# Fitting a minibinder to a DUF3788 protein

The surface this binder covers, on a DUF3788 domain-containing protein from Bacillota, combines hydrophobic side chains on strands, polar loops, and several positively charged arginines and lysines. Our 84-residue minibinder meets it with its first helix, the following loop and parts of its strands. Every structure and binding outcome here is computed, not measured in a lab.

Target sequence: MICRENHAYPPSMAEISDYIHNPLWDTFCAYLEKNYRVKPALAFSKCSWEPGWNIRFQKGGRSLCTVYPRENTFAVMVVIGRKEKERFEAALPSFRPEIQQIYRDTQEGNGQKWLMIELENHDVLYEDVKRMLEIRASGKVRLSSAPE

Starting binder: MKVEILKEKEFEDVDSFDDKIEEAMNHFRPDFSLVPKIYEVIKEKYDFENPSKLAMSDDEKVYFFVESNNKYYLFVMNRKDLDQ

The predicted pose of the binder on its target:
């Protein structure tokens, strides 16, 4: 059990895993480390979107995704910005209807959409989340600040 | 409501503006509920044409990004000024 909105009590990664209670979470963390070489980083936010402890995955000073742990589930937030928009929209018809609806319903701010996808156990949307991350990560621009 | 603008910056192009938004994501989160409140203050001094707007915040600060007519701005303010 974690107290997600209490800044004084940061949860451990083990406590987060127990709270999420979803083997897909461990699979997702392993996938991110293997494919993008990013590790989870714990952070706290008071913003109104989803206040409390969250887990950031960043590469080269750029957000790959943010995870909001929930009881028996987790939500993955992926930013689709101007650099990703054309490629993402071209692929959009091939995504599941749930992803298409999330995209249409998400408010755009200054060329950015913050897409939130909740993943339950054995969730078929997981494959789409990985595809979204590929688009976020793999355009013609490297996520690190290194040239070329 | 009295809001002090701590910093104001105009960006040369959309790439530098987007880079700043990406940098802000490392420390701040979108806070869409603040946008109308901030814009009511900002529009009294800055006549923006059909602006696109984004507020990002942490415990202390709000970064307010505005895109209007191919111009790109950042306004920084104290979060507490918006709580009245």
């Amino acid at each position: 059990m974690i107290c997600r909105e209490n800044h004084a009590y940061p949860p451990s990664m083990a406590e987060i895993s127990d709270y999420i209670h979803n083997p897909l979470w461990d699979t997702f963390c392993a996938y991110l480390e293997k494919n993008y070489r990013v590790k989870p980083a714990l952070a706290f936010s008071k913003c109104s979107w989803e206040p409390g402890w969250n887990i950031r995955f960043q590469k080269g000073g750029r957000s790959l995704c943010t995870v909001y742990p929930r009881e028996n589930t987790f939500a993955v937030m992926v930013v689709i910005g101007r650099k990703e928009k054309e490629r993402f929209e071209a692929a959009l018809p091939s995504f599941r209807p749930e992803i298409q609806q999330i995209y249409r319903d998400t408010q755009e701010g200054n060329g950015q959409k913050w897409l939130m996808i909740e993943l339950e156990n054995h969730d078929v949307l997981y494959e789409d989340v990985k595809r979204m991350l590929e688009i976020r990560a793999s355009g013609k621009v490297r996520l690190s600040s290194a040239p070329e | 409501m009295k809001v002090e603008i701590l910093k104001e910056k105009e960006f040369e192009d959309v790439d530098s503006f987007d880079d700043k938004i990406e940098e802000a994501m490392n420390h701040f989160r979108p806070d869409f509920s603040l946008v109308p409140k901030i814009y009511e203050v900002i529009k009294e001094k800055y006549d923006f044409e059909n602006p696109s707007k984004l507020a990002m915040s942490d415990d202390e600060k709000v970064y307010f990004f505005v895109e209007s007519n191919n111009k790109y701005y950042l306004f920084v303010m104290n979060r507490k000024d918006l709580d009245q």

Swaps are always in the binder. Each mutant is built from and compared with the reference, the best design so far.

## Mutant 1

Binder N26 hydrogen-bonds to target R56 and G61, while binder H27 grazes R56. Does swapping N to L at position 26 and H to N at position 27 strengthen the hold?

Yes, predicted binding strengthens, and this becomes the reference. In a shifted pose, the leucine packs against target R56 and the new asparagine hydrogen-bonds to it. The pair may suit arginine's greasy stem and polar tip.

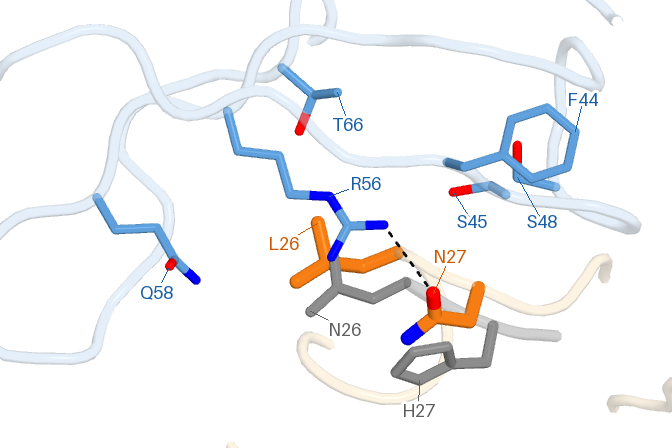
N to L at position 26 and H to N at position 27, with old side chains gray, new ones orange, and target residues including S45, R56 and Q58 blue. Here and below, any dashes link polar atoms that lie close in one sampled model; the discussion ignores those that don't recur across predictions.

## Mutant 2

Binder F17 rests against target N110, and binder F32 against target Q107. What's the likely effect of F to L at both positions 17 and 32?

Likely no real change, so the reference stays. The pose moves and both leucines largely lose touch with the target, suggesting that neither ring is essential here.

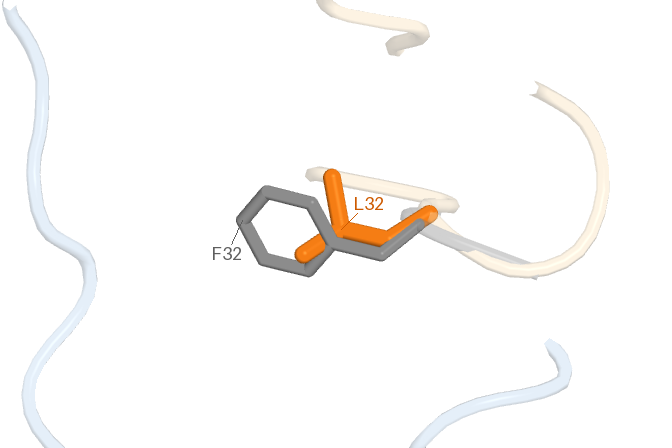
F to L at position 32, with the old binder overlaid on the new pose.

## Mutant 3

Binder D19 brushes target R62, and binder L54 meets target G109 and N110. If we swap D to P at position 19 and L to R at position 54, does the binder hold on differently?

Yes, it is predicted to lose hold badly, and we keep the reference. No reliable pose emerges. Proline may disrupt the helix, and arginine may be unwelcome on this positive surface.

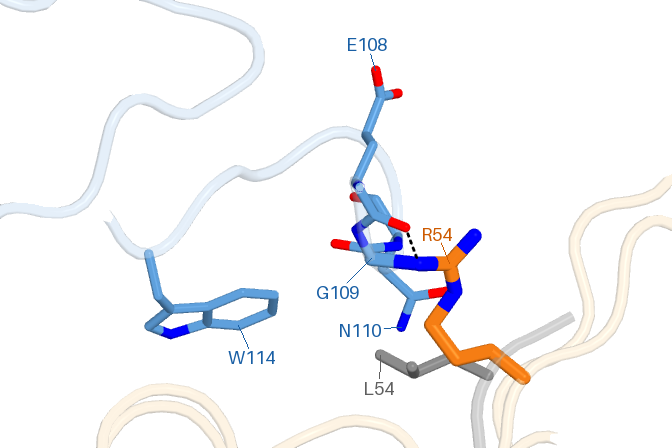
L to R at position 54, near target G109, N110 and W114.

## Mutant 4

Binder R29 skims target C47, S48 and W49, while binder I42 has no lasting target contact. Quick check on R to L at position 29 and I to L at position 42: gain, loss, or wash?

A predicted gain, and both swaps carry forward. The binder resettles with its L29 against target R56. Removing a positive charge near that arginine plausibly helps, though neither swap is tested alone.

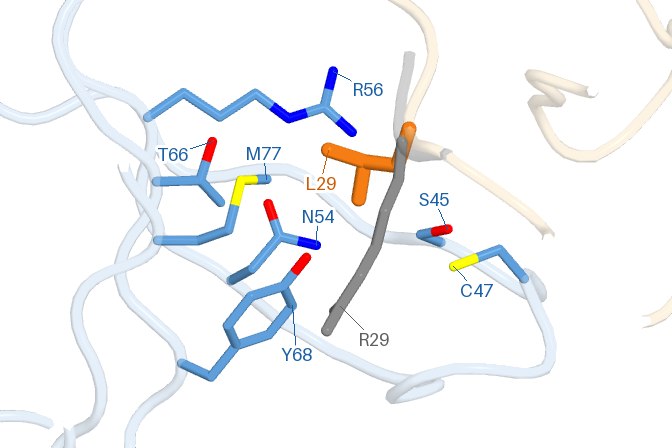
R to L at position 29, near target R56, T66 and Y68.

## Mutant 5

Binder M25 lies against target S63, V79 and W114, and binder L26 against target Q58, G61 and R62. Does swapping M to G at position 25 and L to Q at position 26 tighten the grip?

No, computed binding weakens, and the reference stands. Glycine only grazes target R56, while glutamine makes hydrogen bonds without leucine's packing. Lost packing and a floppier helix could both contribute.

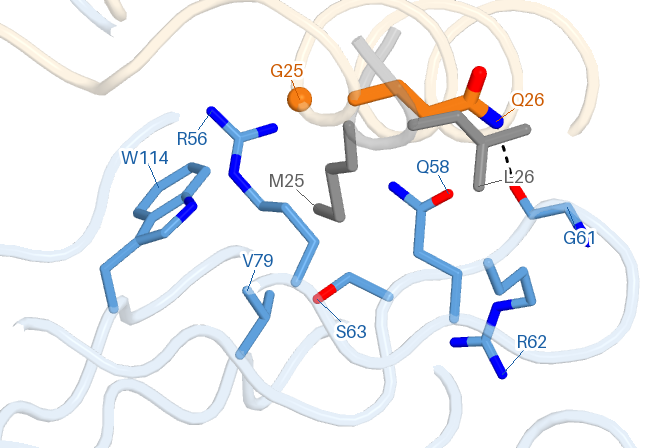
M to G at position 25 and L to Q at position 26, near target G61, V79 and W114.

## Mutant 6

Binder M25 and L26 sit as before, I21 touches target Q112, and binder K45 has no steady partner. What's the likely effect of I to M at position 21, M to Q at 25, L to Y at 26 and K to E at 45?

Likely a loss in binding, so none is kept. The glutamine hydrogen-bonds to target Q112 and R136, and the tyrosine retains leucine's neighbors. These contacts don't explain the loss.

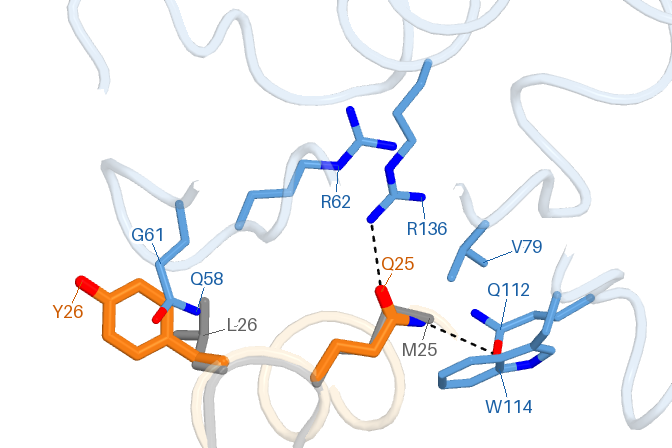
M to Q at position 25 and L to Y at position 26, near target Q58, Q112 and R136.

## Mutant 7

Binder V14 leans on target R82, and binder S52 hydrogen-bonds to the backbone of target N110. If we swap V to I at position 14 and S to N at position 52, does the hold change?

Yes, it is predicted to hold better, giving a new reference. Isoleucine stays against R82, and asparagine keeps serine's contacts while also bonding to N110 through its own backbone. Either larger side chain may fit more snugly.

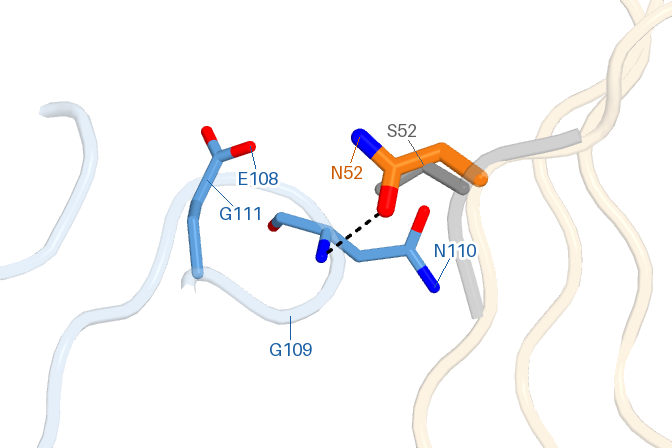
S to N at position 52, beside target E108 through G111.

## Mutant 8

Binder M25 touches target V79, Q112 and W114, and binder L54 touches target G109, N110 and W114. Binder F28 grazes target R56, while binder E49 lacks steady contact. Take M to Q at position 25, F to A at 28, E to K at 49 and L to H at 54: gain, loss, or wash?

A computed gain, and all four join the reference. Glutamine hydrogen-bonds to target W114 and histidine to target N110, so adding polar bonds to packing may help. The same glutamine appears in mutant 6, however, so its companions evidently matter.

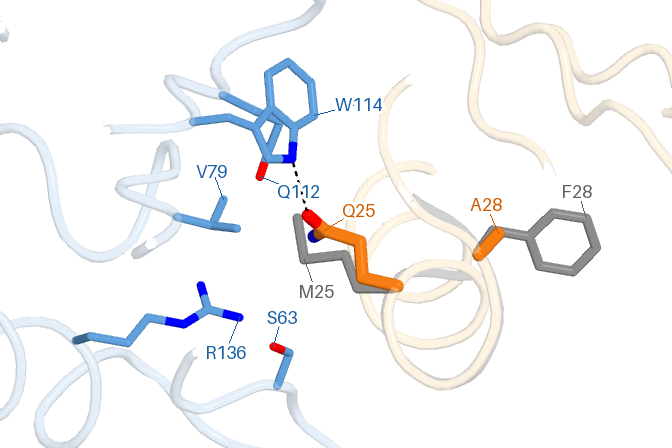
M to Q at position 25 and F to A at position 28, with target V79, Q112 and W114.

## Mutant 9

Binder F17 and N52 meet target N110, binder D18 pairs with target R82, and binder Q25 bonds to target W114. Does swapping F to S at position 17, D to Q at 18, Q to I at 25 and N to L at 52 strengthen the hold?

No, predicted binding gets far weaker, and the reference remains. There is no trustworthy pose to inspect, but losing a salt bridge and side-chain hydrogen bonds together is a plausible cause.

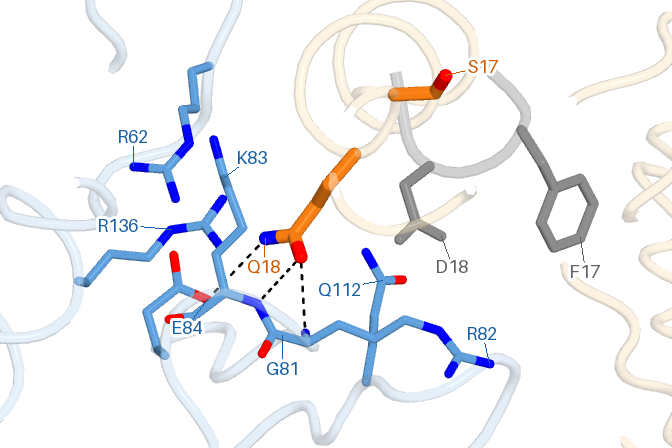
F to S at position 17 and D to Q at position 18, near target R82, K83 and Q112.

## Mutant 10

Binder D19 forms a salt bridge with target K83, as binder E22 does with target R62 and R136. What's the likely effect of D to S at position 19 and E to W at position 22?

Likely a large loss, so both are dropped. The binder cannot be placed with confidence, perhaps because it needs those acids to complement the target's positive charges.

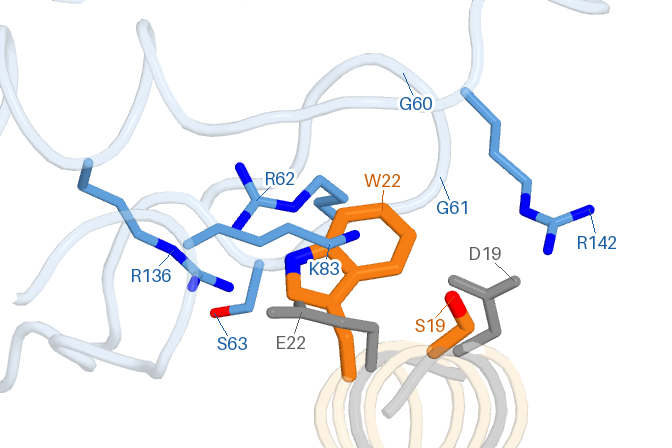
D to S at position 19 and E to W at position 22, overlaid on the reference pose near target R62, K83 and R136.

## Mutant 11

Binder L26, L29, S33 and N52 contact target Q58, R56, S48 and N110 respectively, among others. If we swap L to I at position 26, L to E at 29, S to F at 33 and N to D at 52, does the binder hold on differently?

Not really; the prediction is about the same, and the reference stays. Glutamate gains a salt bridge to target R56, but positions 33 and 52 lose hydrogen bonds to target S48 and E108. These changes may cancel.

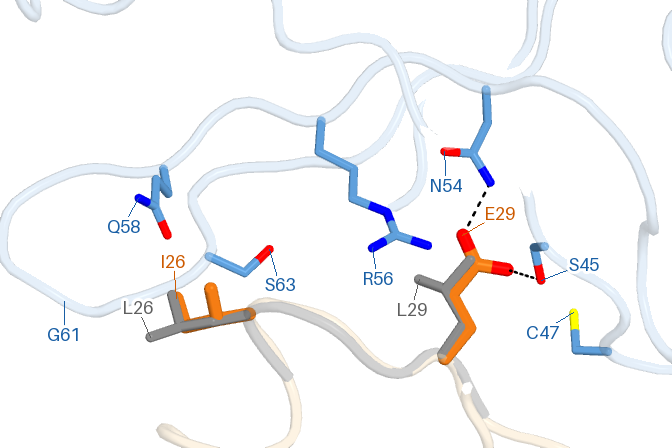
L to I at position 26 and L to E at position 29, near target N54, R56 and Q58.

## Mutant 12

Binder L26 and N27 bond through their backbones to target Q58 and R56, as binder F65 does to target N110. Binder L29 nestles against target R56, T66 and Y68. Consider L to V at position 26, N to L at 27, L to F at 29 and F to M at 65: gain, loss, or wash?

A large predicted loss, so nothing carries forward. Position 65 lets go of the target, and binder Q25 loses its hydrogen bond to target W114. The damage may be spread across the interface.

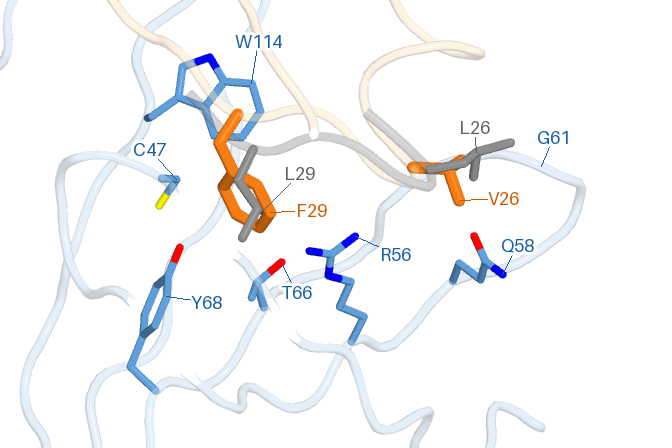
L to V at position 26 and L to F at position 29, near target R56, Q58 and Y68.

## Mutant 13

Binder E22 and L26 both meet target R62, binder P30 tucks against target W49, M77 and W114, and binder R79 touches target K46. Does swapping E to F at position 22, L to F at 26, P to N at 30 and R to V at 79 improve the grip?

No, modelled binding is much weaker, and we retain the reference. No dependable pose appears. As in mutant 10, losing the glutamate is a suspect, though never the only one.

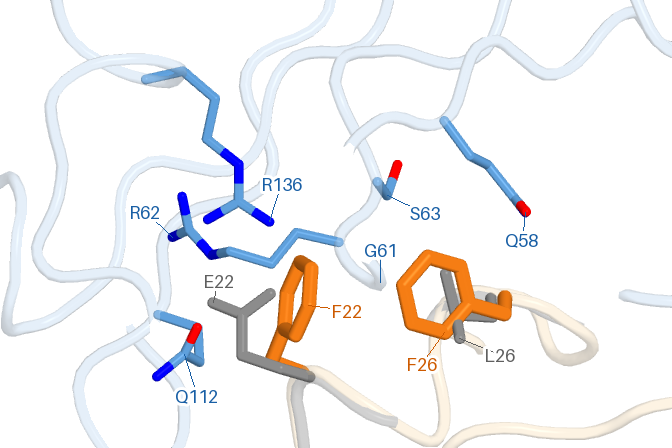
E to F at position 22 and L to F at position 26, overlaid on the reference pose near target Q58, R62 and R136.

## Mutant 14

Binder H54 hydrogen-bonds to target N110, and binder E67 forms a salt bridge with target R82. What's the likely effect of H to F at position 54 and E to N at position 67?

Likely a loss, leaving the reference in place. Phenylalanine preserves the packing, but the hydrogen bond and salt bridge both vanish, and either could account for the decline.

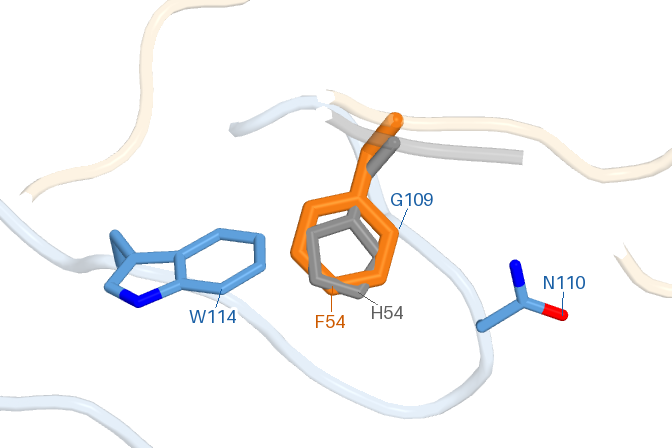
H to F at position 54, beside target G109, N110 and W114.

## Mutant 15

Binder L29 sits against target R56, T66 and Y68, while binder D59 skims the target around F44 and K46. If we swap L to F at position 29 and D to L at position 59, does the hold change?

Not really; computed binding is similar, so the reference stands. The ring reaches toward target C47 and N54, and the new leucine rests on F44 and K46. Binder D31 loses its hydrogen bonds to target S48, possibly offsetting that packing.

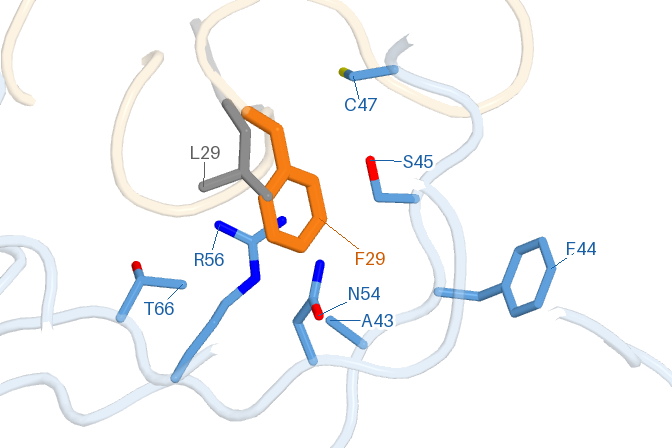
L to F at position 29, near target C47, N54 and R56.

## Mutant 16

Binder I21 touches target Q112, and binder Q25 meets target V79 and W114. Quick check on I to R at position 21 and Q to L at position 25: gain, loss, or wash?

A large predicted loss, and neither is kept. The arginine makes hydrogen bonds but sits near target R82, while leucine cannot hydrogen-bond to W114. Charge repulsion and the missing bond may both hurt.

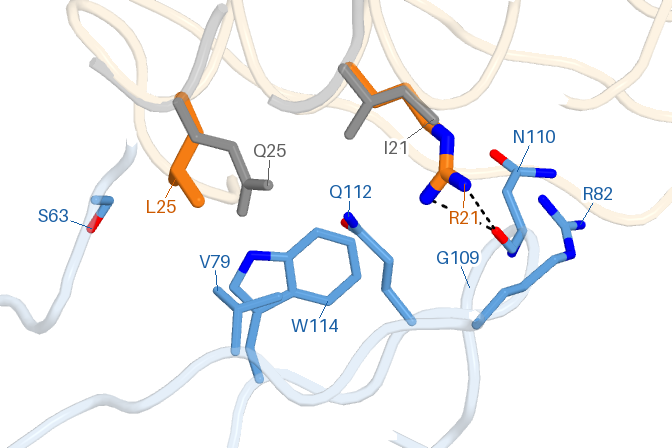
I to R at position 21 and Q to L at position 25, near target R82, Q112 and W114.

## What this target wants

The best design is mutant 8, which also carries the swaps from mutants 1, 4 and 7. It is predicted to bind far better than the start, with a confidently modelled interface.

Final binder: MKVEILKEKEFEDIDSFDDKIEEAQLNALPDFSLVPKIYEVLKEKYDFKNPNKHAMSDDEKVYFFVESNNKYYLFVMNRKDLDQ

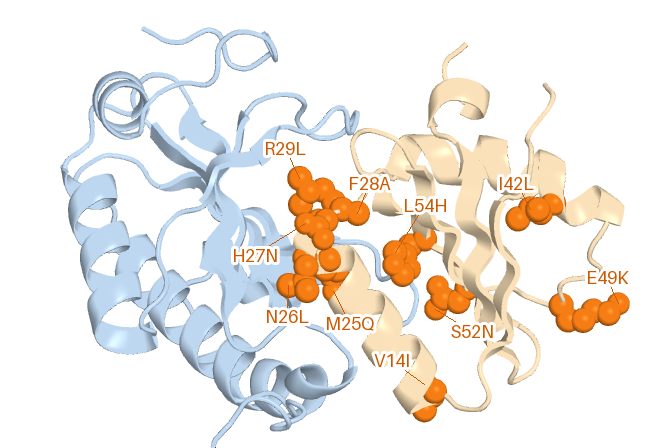
The final complex, with the target pale blue, the binder pale orange and side chains that differ from the start as orange spheres.

Because swaps come in groups, preferences at single positions are inferences. The predictions favor acids at binder positions 18, 19, 22 and 67, facing target R82, K83, R62 and R136. They also favor side chains that both pack and hydrogen-bond: binder Q25 beside target V79 and W114, and binder N52 and H54 along the target's N110 loop.

Binder I14, I21, L26, L29 and P30 supply nonpolar packing. Position 29 looks adaptable, since glutamate and phenylalanine each appear in a mutant that matches the reference. The predictions argue against arginine at binder positions 21, 29 or 54, proline or glycine within the first helix, and purely hydrophobic replacements for binder E22, Q25, N52 or H54.